User: The target is an SsgA family sporulation/cell division regulator from Streptomyces.

Target sequence: MERGLECELVRTTRAVIRFPVAVPSLLCYRTSDPYAVRVAFHIDSPPPVEWTFARGLLIDGLYRPSGTGDVTIWPARLRGNRPEVWMALTAPDGRDVVRAPAAPVSAWLERTLRIVPCGDERLTVPASPVPCDARKARDRTVGSA

Starting minibinder: MNLVEVAKARGWSVRFDEYPPYPQELESPRGVSVIALENKDGTVELYLPEEEREFFTDDGLDELADLAASGDTTAAQALALVERLTA

Predicted complex (target, then binder):
């Protein structure tokens, strides 16, 4: 199950402050890996940066700060009443922070939960596990903490 | 003093009073919003949403970048600089 999404890269004071950087993104969920979600970020130029992490981390991050050291997700309302979800993605070469509108993320997560409800992940029989391709830049698999 | 304690002492609003190392959503007394992360070594990274750039001059943004490049930014230094640059 895939969902296209436009995120925005947030610059730090440790990086050159520039124009807003739109980040076309793709949310992906597969029942063959029912505990995880995958997000592809199109930052700058191909190939996209892919991250894999626990679905529960994103679910919790819509409501309260959540995360392990490499992936931290939290809700924000910096533009008045429009909810956002922010993600800090830490790799050995640096940290990227992206912001996304919360409503489409929440709606997509609800669709994944209709297919595999929380607590039913262990009952889901994958057709055949497909290894995640980790050759793309900043590919990450994040276990739950 | 940790980031949350410094921010409150300086009159900043803190949206999440939850524990480090989670990023904090802060608002200065003048209404400038930033996201701040306190690292384990006590250094602070600021994330400036694009909406907030209008509070700064180009020279002010360069000064923020210069402070960050120094590599030893505390919560007090970071918040005080934002206050001064947006006064």
């Amino acid at each position: 199950m895939e969902r296209g999404l436009e995120c925005e890269l947030v610059r730090t004071t440790r990086a050159v402050i520039r124009f807003p950087v739109a980040v076309p993104s793709l949310l992906c969920y597969r029942t063959s890996d029912p505990y995880a979600v995958r997000v592809a970020f199109h930052i700058d130029s191909p190939p996209p940066v892919e991250w894999t992490f626990a679905r529960g981390l994103l679910i919790d991050g819509l409501y309260r700060p959540s995360g392990t050291g490499d992936v931290t997700i939290w809700p924000a309302r910096l533009r008045g009443n429009r909810p956002e979800v922010w993600m800090a993605l830490t790799a050995p070469d640096g940290r990227d922070v992206v912001r996304a509108p919360a409503a489409p993320v929440s709606a997509w997560l609800e669709r994944t939960l209709r297919i595999v409800p929380c607590g039913d992940e262990r009952l889901t029989v994958p057709a055949s596990p497909v290894p995640c391709d980790a050759r793309k830049a900043r590919d990450r698999t994040v276990g739950s903490a | 003093m940790n980031l949350v304690e410094v921010a409150k002492a300086r009159g900043w609003s803190v949206r999440f009073d939850e524990y480090p190392p989670y990023p904090q959503e802060l608002e200065s007394p003048r209404g400038v919003s930033v996201i701040a992360l306190e690292n384990k070594d006590g250094t602070v990274e600021l994330y400036l949403p694009e909406e907030e750039r209008e509070f700064f001059t180009d020279d002010g943004l360069d000064e923020l970048a210069d402070l960050a490049a120094s590599g030893d930014t505390t919560a007090a230094q970071a918040l005080a600089l934002v206050e001064r640059l947006t006064a």

All structures and effects on binding here are computed, not measured.

How does R15→E/A68→S rank against the starting design?

Expert: Binder R15 lies in a loop near the like-charged target R77, and binder A68, in helix 3, grazes target T13 and R14. The variant is predicted to rank below the start. It cannot be placed reliably on the target, so the contacts offer no explanation. Reversing the charge beside an arginine sounds favorable, but its effect cannot be separated from the serine's.

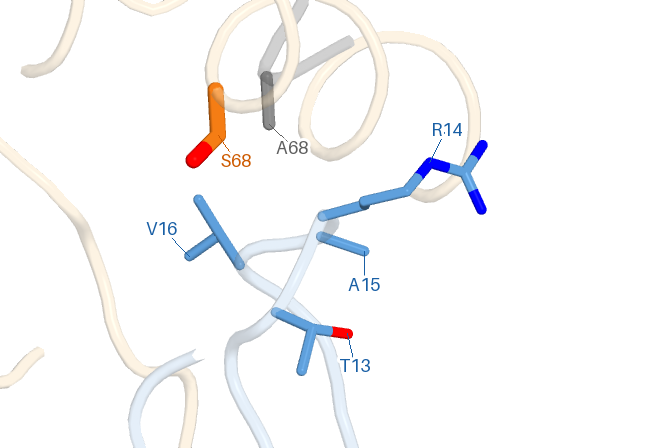
A68→S near target T13, R14, A15 and V16, with the old side chain gray, the new one orange and target residues blue. These views use one predicted model apiece and draw its polar contacts as dashes; the text follows the consensus of the predictions, so the two can differ.

User: Evaluate Y47→Q against the start.

Expert: Binder Y47, on strand 3, rests against target V10, T12 and V97. The variant is predicted to underperform the start, and its modelled position is uncertain. Glutamine is smaller and more polar, so it likely covers this valine-rich patch less well than an aromatic ring.

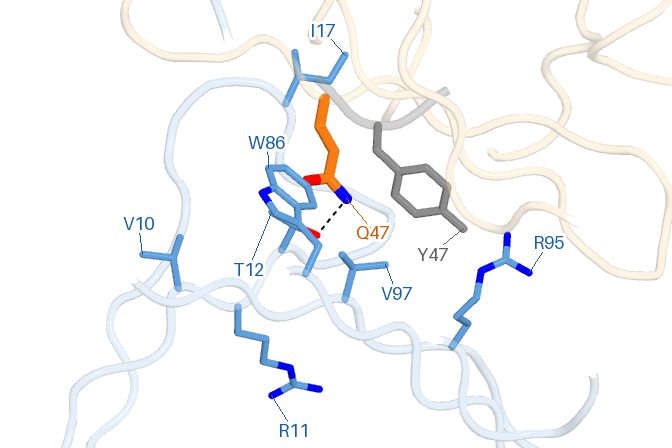
Y47→Q with target V10, T12, W86, R95 and V97.

User: What is E51→S/L64→F expected to do to target engagement?

Expert: Binder E51, in helix 2, forms a salt bridge with target R99 while sitting near the acidic target E84. Binder L64, in helix 3, has no consistent contact. Engagement is predicted to be far weaker, with no dependable binding arrangement. Losing the salt bridge could be responsible, as could crowding by the phenylalanine.

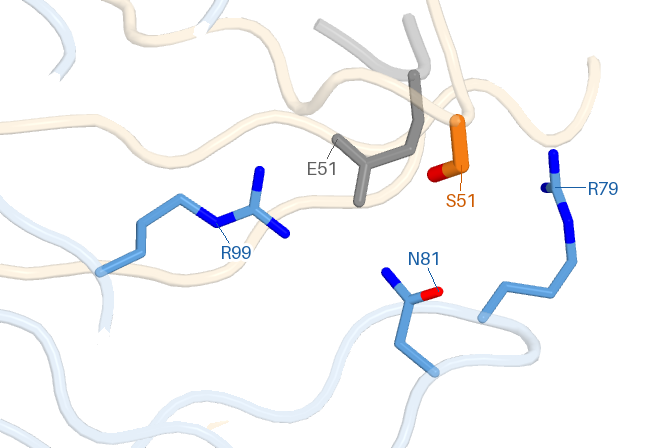
E51→S with target R79, N81 and R99.

User: Which is predicted to bind more strongly, L48→I/A68→G or the start?

Expert: Binder loop residue L48 leans on target I17, and binder A68 skims target T13 and R14. The two designs look equivalent in predicted binding, so the start stays. Binder I48 only brushes target I17, G68 lightly meets target R14 and A15, and binder R15 is no longer close to target R77. These small contacts seem to tolerate some change.

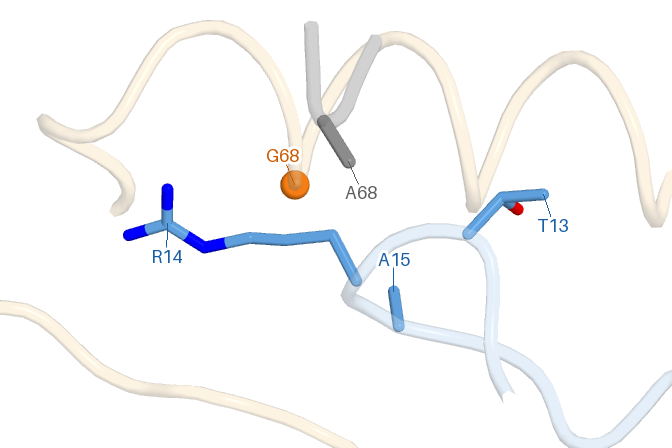
A68→G beside target T13, R14 and A15.

User: Where does L46→N rank?

Expert: Binder L46, on strand 3, makes no lasting contact with the target. The variant ranks far below the start in predicted binding and has no trustworthy placement. The leucine may support the binder's own fold, holding its neighbors E45 and Y47 toward the target, a role that a polar asparagine would fill poorly.

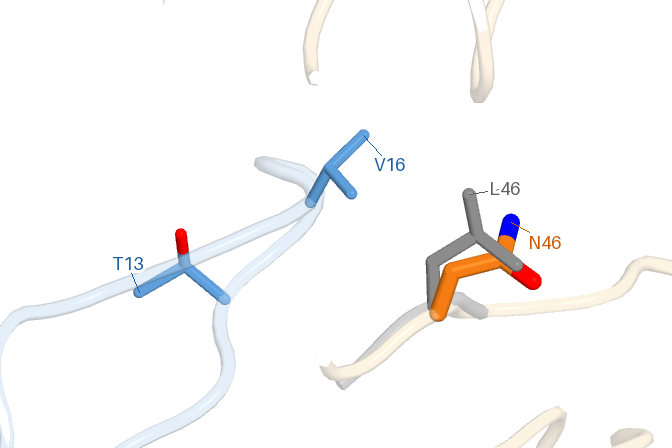
L46→N with target T13 and V16.

User: How does Y22→E/L46→S compare with the start?

Expert: Binder loop residue Y22 lies against target P65, S66 and T72, while binder L46 has no regular target partner. The variant is expected to underperform by a wide margin, and its position is unresolved. This fits a need for a hydrophobic residue at binder position 46, although losing the tyrosine ring may also contribute.

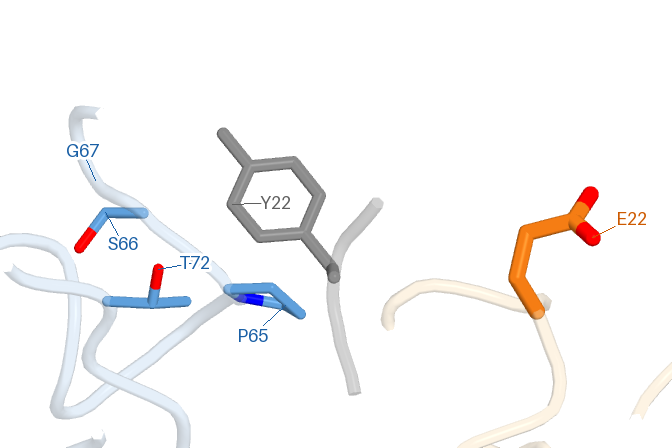
Y22→E, laid onto the earlier design's pose, with target P65, S66, G67 and T72.

User: Predict the consequence of N39→E/E45→D for engagement.

Expert: Binder N39, on strand 2, just reaches target R14 and R95. Binder E45, on strand 3, contacts the same pair and forms a salt bridge with R95. Essentially no change is predicted, and the start is kept. The shorter binder D45 hardly reaches target R95, but binder E39 takes over the bridge, which suggests compensation. Binder Y47 also gains target R11, and binder R15 loses its proximity to target R77.

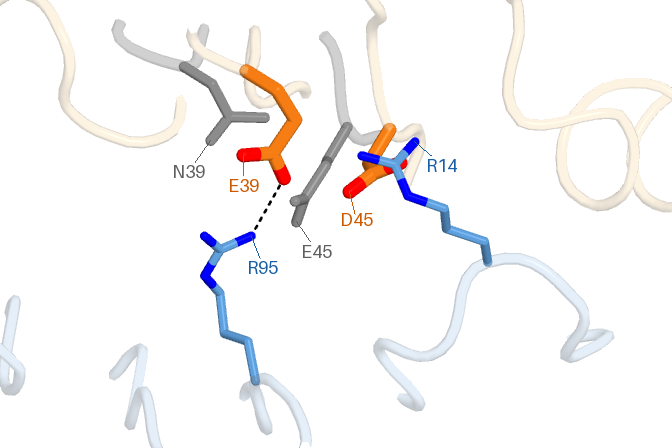
N39→E/E45→D with target R14 and R95.

User: Which is expected to be the stronger binder, V14→A/S33→I or the start?

Expert: Binder loop residue V14 has no stable target contact, and binder S33, on strand 2, grazes target L78. The variant is predicted to be stronger and becomes the best design so far, carrying both mutations forward.

Binder I33 now nestles against target L78, while binder A14 still has no partner. Binder R15 trades its closeness to target R77 for a hydrogen bond to the target P75 backbone. Binder Y47 and A65 gain target R11 and R14 respectively, and binder E25 loses target A76. The hydrophobic isoleucine–leucine pairing is a plausible cause, though neither mutation is tested alone.

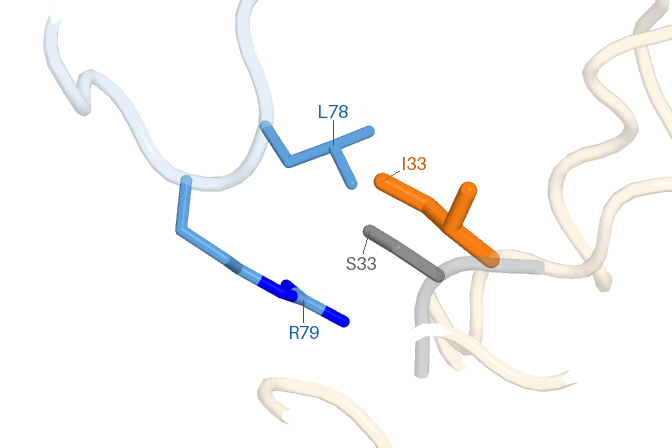
S33→I beside target L78 and R79.

User: How does G31→I/L37→F rank against the best design so far?

Expert: Both sit on binder strand 2, where G31 makes a backbone hydrogen bond to target R79 and L37 rests on target R95. The prediction puts the variant far below, without a reliable placement. Both replacements add bulk, so either might keep the strand from lying close to the target.

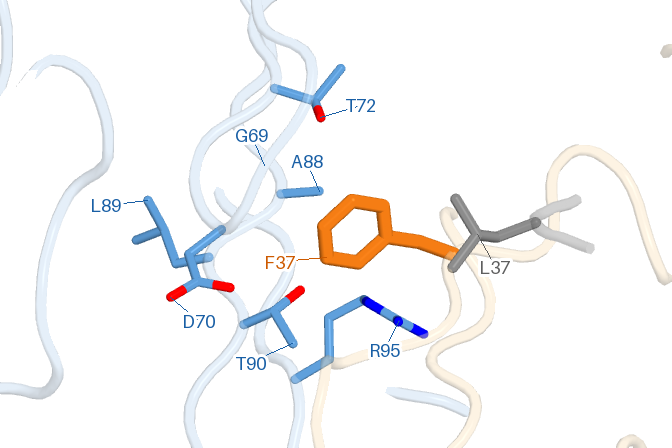
L37→F, laid onto the earlier design's pose, with target T72, A88, T90 and R95.

User: Evaluate E45→Q/A69→N.

Expert: Binder E45 forms its salt bridge with target R95, and binder A69, in helix 3, brushes target R14. The variant is predicted to fall far short of the best design so far. Binder Q45 keeps a hydrogen bond to target R95, while N69 has no persistent contact. Binder Y47 swaps target R11 for W86, binder L64 gains target I17, and binder A65 loses target R14. A neutral amide may be a poor substitute for an acid facing arginine, but the asparagine could share the blame.

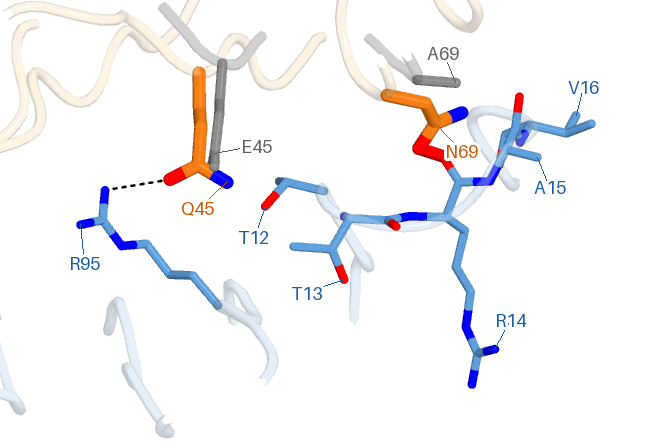
E45→Q/A69→N with target T13, R14, A15 and R95.

User: What is predicted to happen to engagement with Y22→L/E45→R?

Expert: Binder Y22 covers target P65, S66, G67 and T72, and binder E45 pairs with target R95. Much weaker engagement is expected, and no clear binding arrangement emerges. The new arginine probably turns attraction to target R95 into repulsion, while leucine lacks the tyrosine's flat ring. Either could matter.

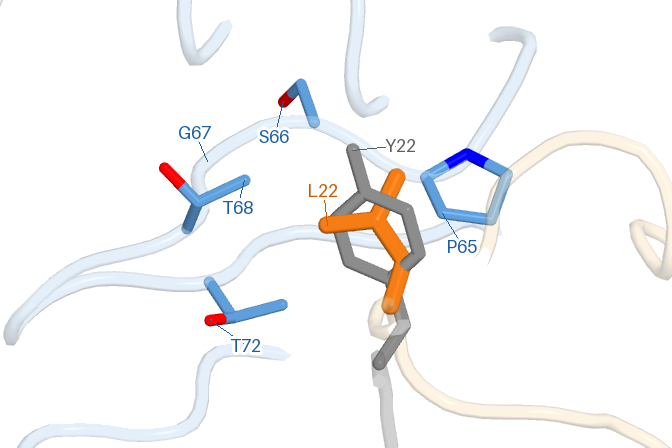
Y22→L with target P65, S66, G67, T68 and T72.

User: Rank L37→I/A68→M against the best design so far: which has the stronger predicted binding?

Expert: Binder L37 lies against target R95, and binder A68 skims target T12, T13 and R14. The variant appears stronger in the prediction, so both mutations are kept. Binder I37 still meets target R95, and M68 shows no consistent contact in this comparison, leaving the gain unexplained by contacts. Isoleucine's general preference for strands might help.

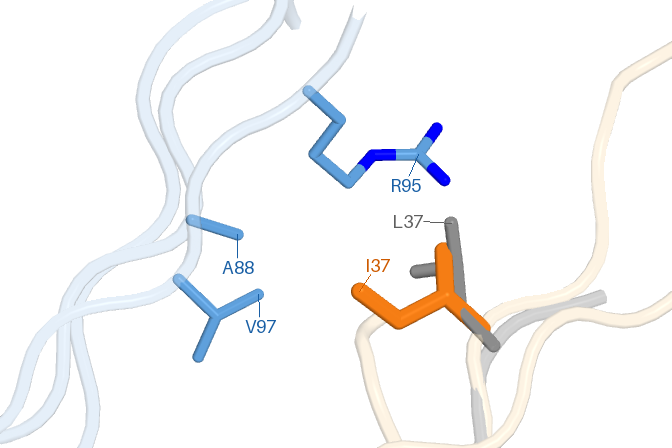
L37→I with target A88, R95 and V97.

User: Where does Y22→H rank against that design?

Expert: Binder Y22 here contacts target P65, G67 and T68, with a hydrogen bond to the G67 backbone. The variant ranks higher in predicted binding and becomes the best design so far. Binder H22 sits against target P65, T72 and W74 and hydrogen-bonds to the backbones of target S66 and I73. Its smaller ring, with two nitrogens, seems to bridge these backbone groups while preserving aromatic packing.

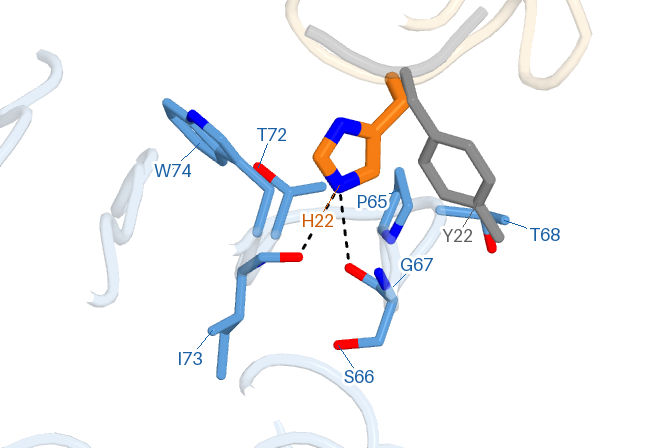
Y22→H with target P65, S66, T72, I73 and W74.

User: How does F16→L affect this binder?

Expert: Binder loop residue F16 presses against target P65 and W74. The variant is predicted to underperform the best design so far by a large margin. Binder L16 only grazes target P75, and binder R15 loses its hydrogen bond to that proline's backbone. The phenyl ring likely fits the proline and tryptophan surfaces and steadies the loop in a way leucine cannot.

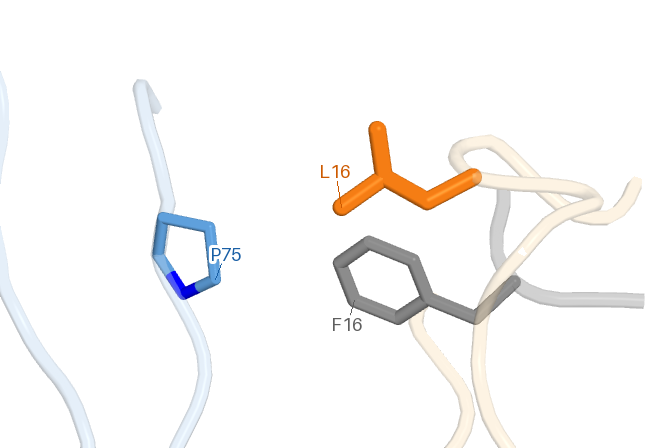
F16→L near target P75, with the old binder laid onto the new pose.

User: Predict engagement for H22→L/L48→F.

Expert: Binder H22 has its backbone hydrogen bonds and its contacts with target P65, T72 and W74, while binder L48 lightly meets target V16 and I17. Predicted engagement is far weaker. Binder L22 retains only target P65, and F48 rests on target A15.

Elsewhere, binder F16, I33 and E45 gain target P75, R79 and R14 respectively. Binder Y47 loses target R95, and binder E51 loses its hydrogen bond to target N81 and its proximity to E84. Leucine's inability to form side-chain hydrogen bonds is a likely cost, though the phenylalanine may also shift the interface.

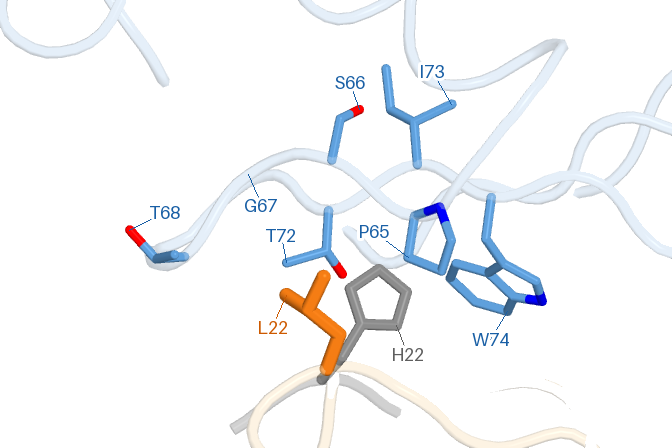
H22→L with target P65, S66, T72, I73 and W74.

User: Which is expected to bind more strongly, I37→L/R53→V or the best design so far?

Expert: Binder I37 contacts target R95. Binder R53, in helix 2, runs along target R18, F19 and P20 and hydrogen-bonds to the R18 backbone. The best design so far is predicted to bind more strongly. Binder L37 keeps target R95, but V53 merely brushes target I17, and a new salt bridge from binder D58 to target R18 apparently does not compensate. Valine probably lacks the necessary reach, though restoring the leucine may also cost something.

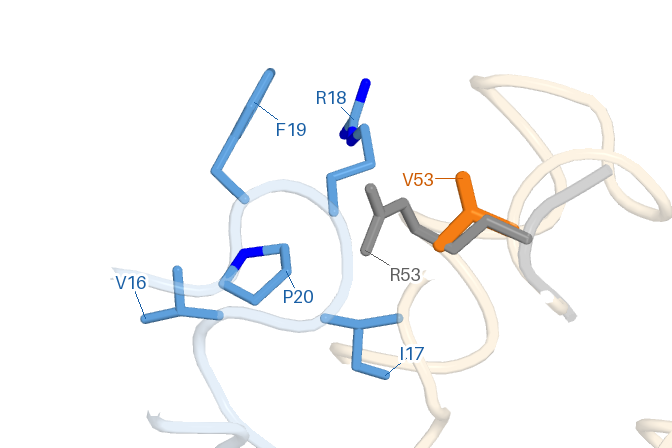
R53→V with target I17, R18, F19 and P20.

User: How should Y47→I/L48→F be ranked?

Expert: Binder Y47 lies over target R95 and V97, and binder L48 skims target V16 and I17. The variant is predicted to rank far below the best design so far. Binder I47 keeps only target V97, while F48 settles on target I17. Binder F16, Y19 and L61 gain target P75, R64 and R18 respectively. Losing the tyrosine ring plausibly hurts, as with Y47→Q, but L48→F appears in two poorly ranked variants and may contribute.

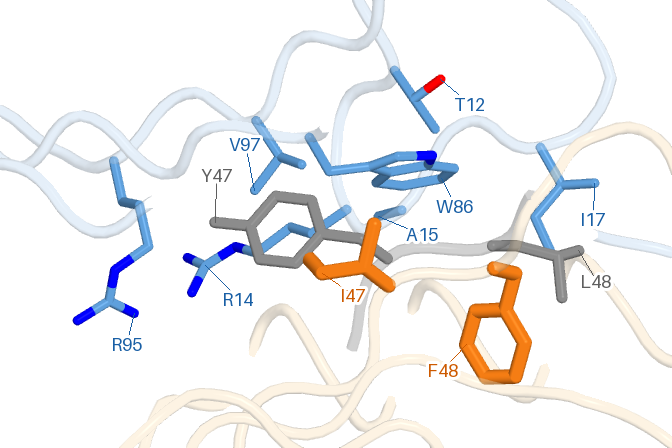
Y47→I/L48→F with target I17, W86, R95 and V97.

User: Which design is best overall?

Expert: It carries V14→A/Y22→H/S33→I/L37→I/A68→M. Its predicted binding is far better than the start's, and its interface is modelled with confidence.

Final sequence: MNLVEVAKARGWSARFDEYPPHPQELESPRGVIVIAIENKDGTVELYLPEEEREFFTDDGLDELADLMASGDTTAAQALALVERLTA

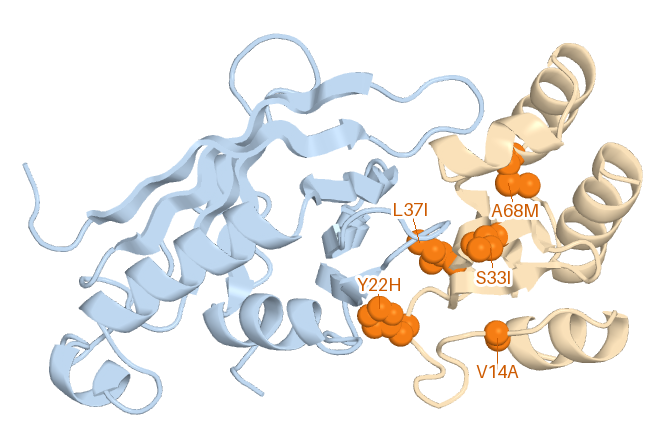
The final complex, with the target pale blue, the binder pale orange and side chains that differ from the start as orange spheres.

User: What does this target want from a binder?

Expert: The predictions favor rings at three binder positions, each supported by a single mutation. Phenylalanine at 16 covers target P65 and W74, histidine at 22 shares that patch and bonds to the target backbone, and tyrosine at 47 lies over target R95 and V97. Leucine at binder 46 is also favored, probably for the fold.

Paired mutations give less certain support to isoleucines at binder 33 and 37, against target L78 and R95. They also suggest keeping an acid within reach of target R95, from binder 45 or 39, another at binder 51 facing target R99, and arginine at binder 53 along target R18 to P20. In the final model, binder I35 and P49 meet target W86, and binder L64, A65 and M68 gather around target I17, though their individual contributions are untested.

The predictions disfavor polar residues at binder 46 and the nonaromatic replacements tried at 16, 22 and 47. More tentatively, they argue against a neutral or positive residue at binder 45, added bulk at 31, and phenylalanine at 37, 48 or 64.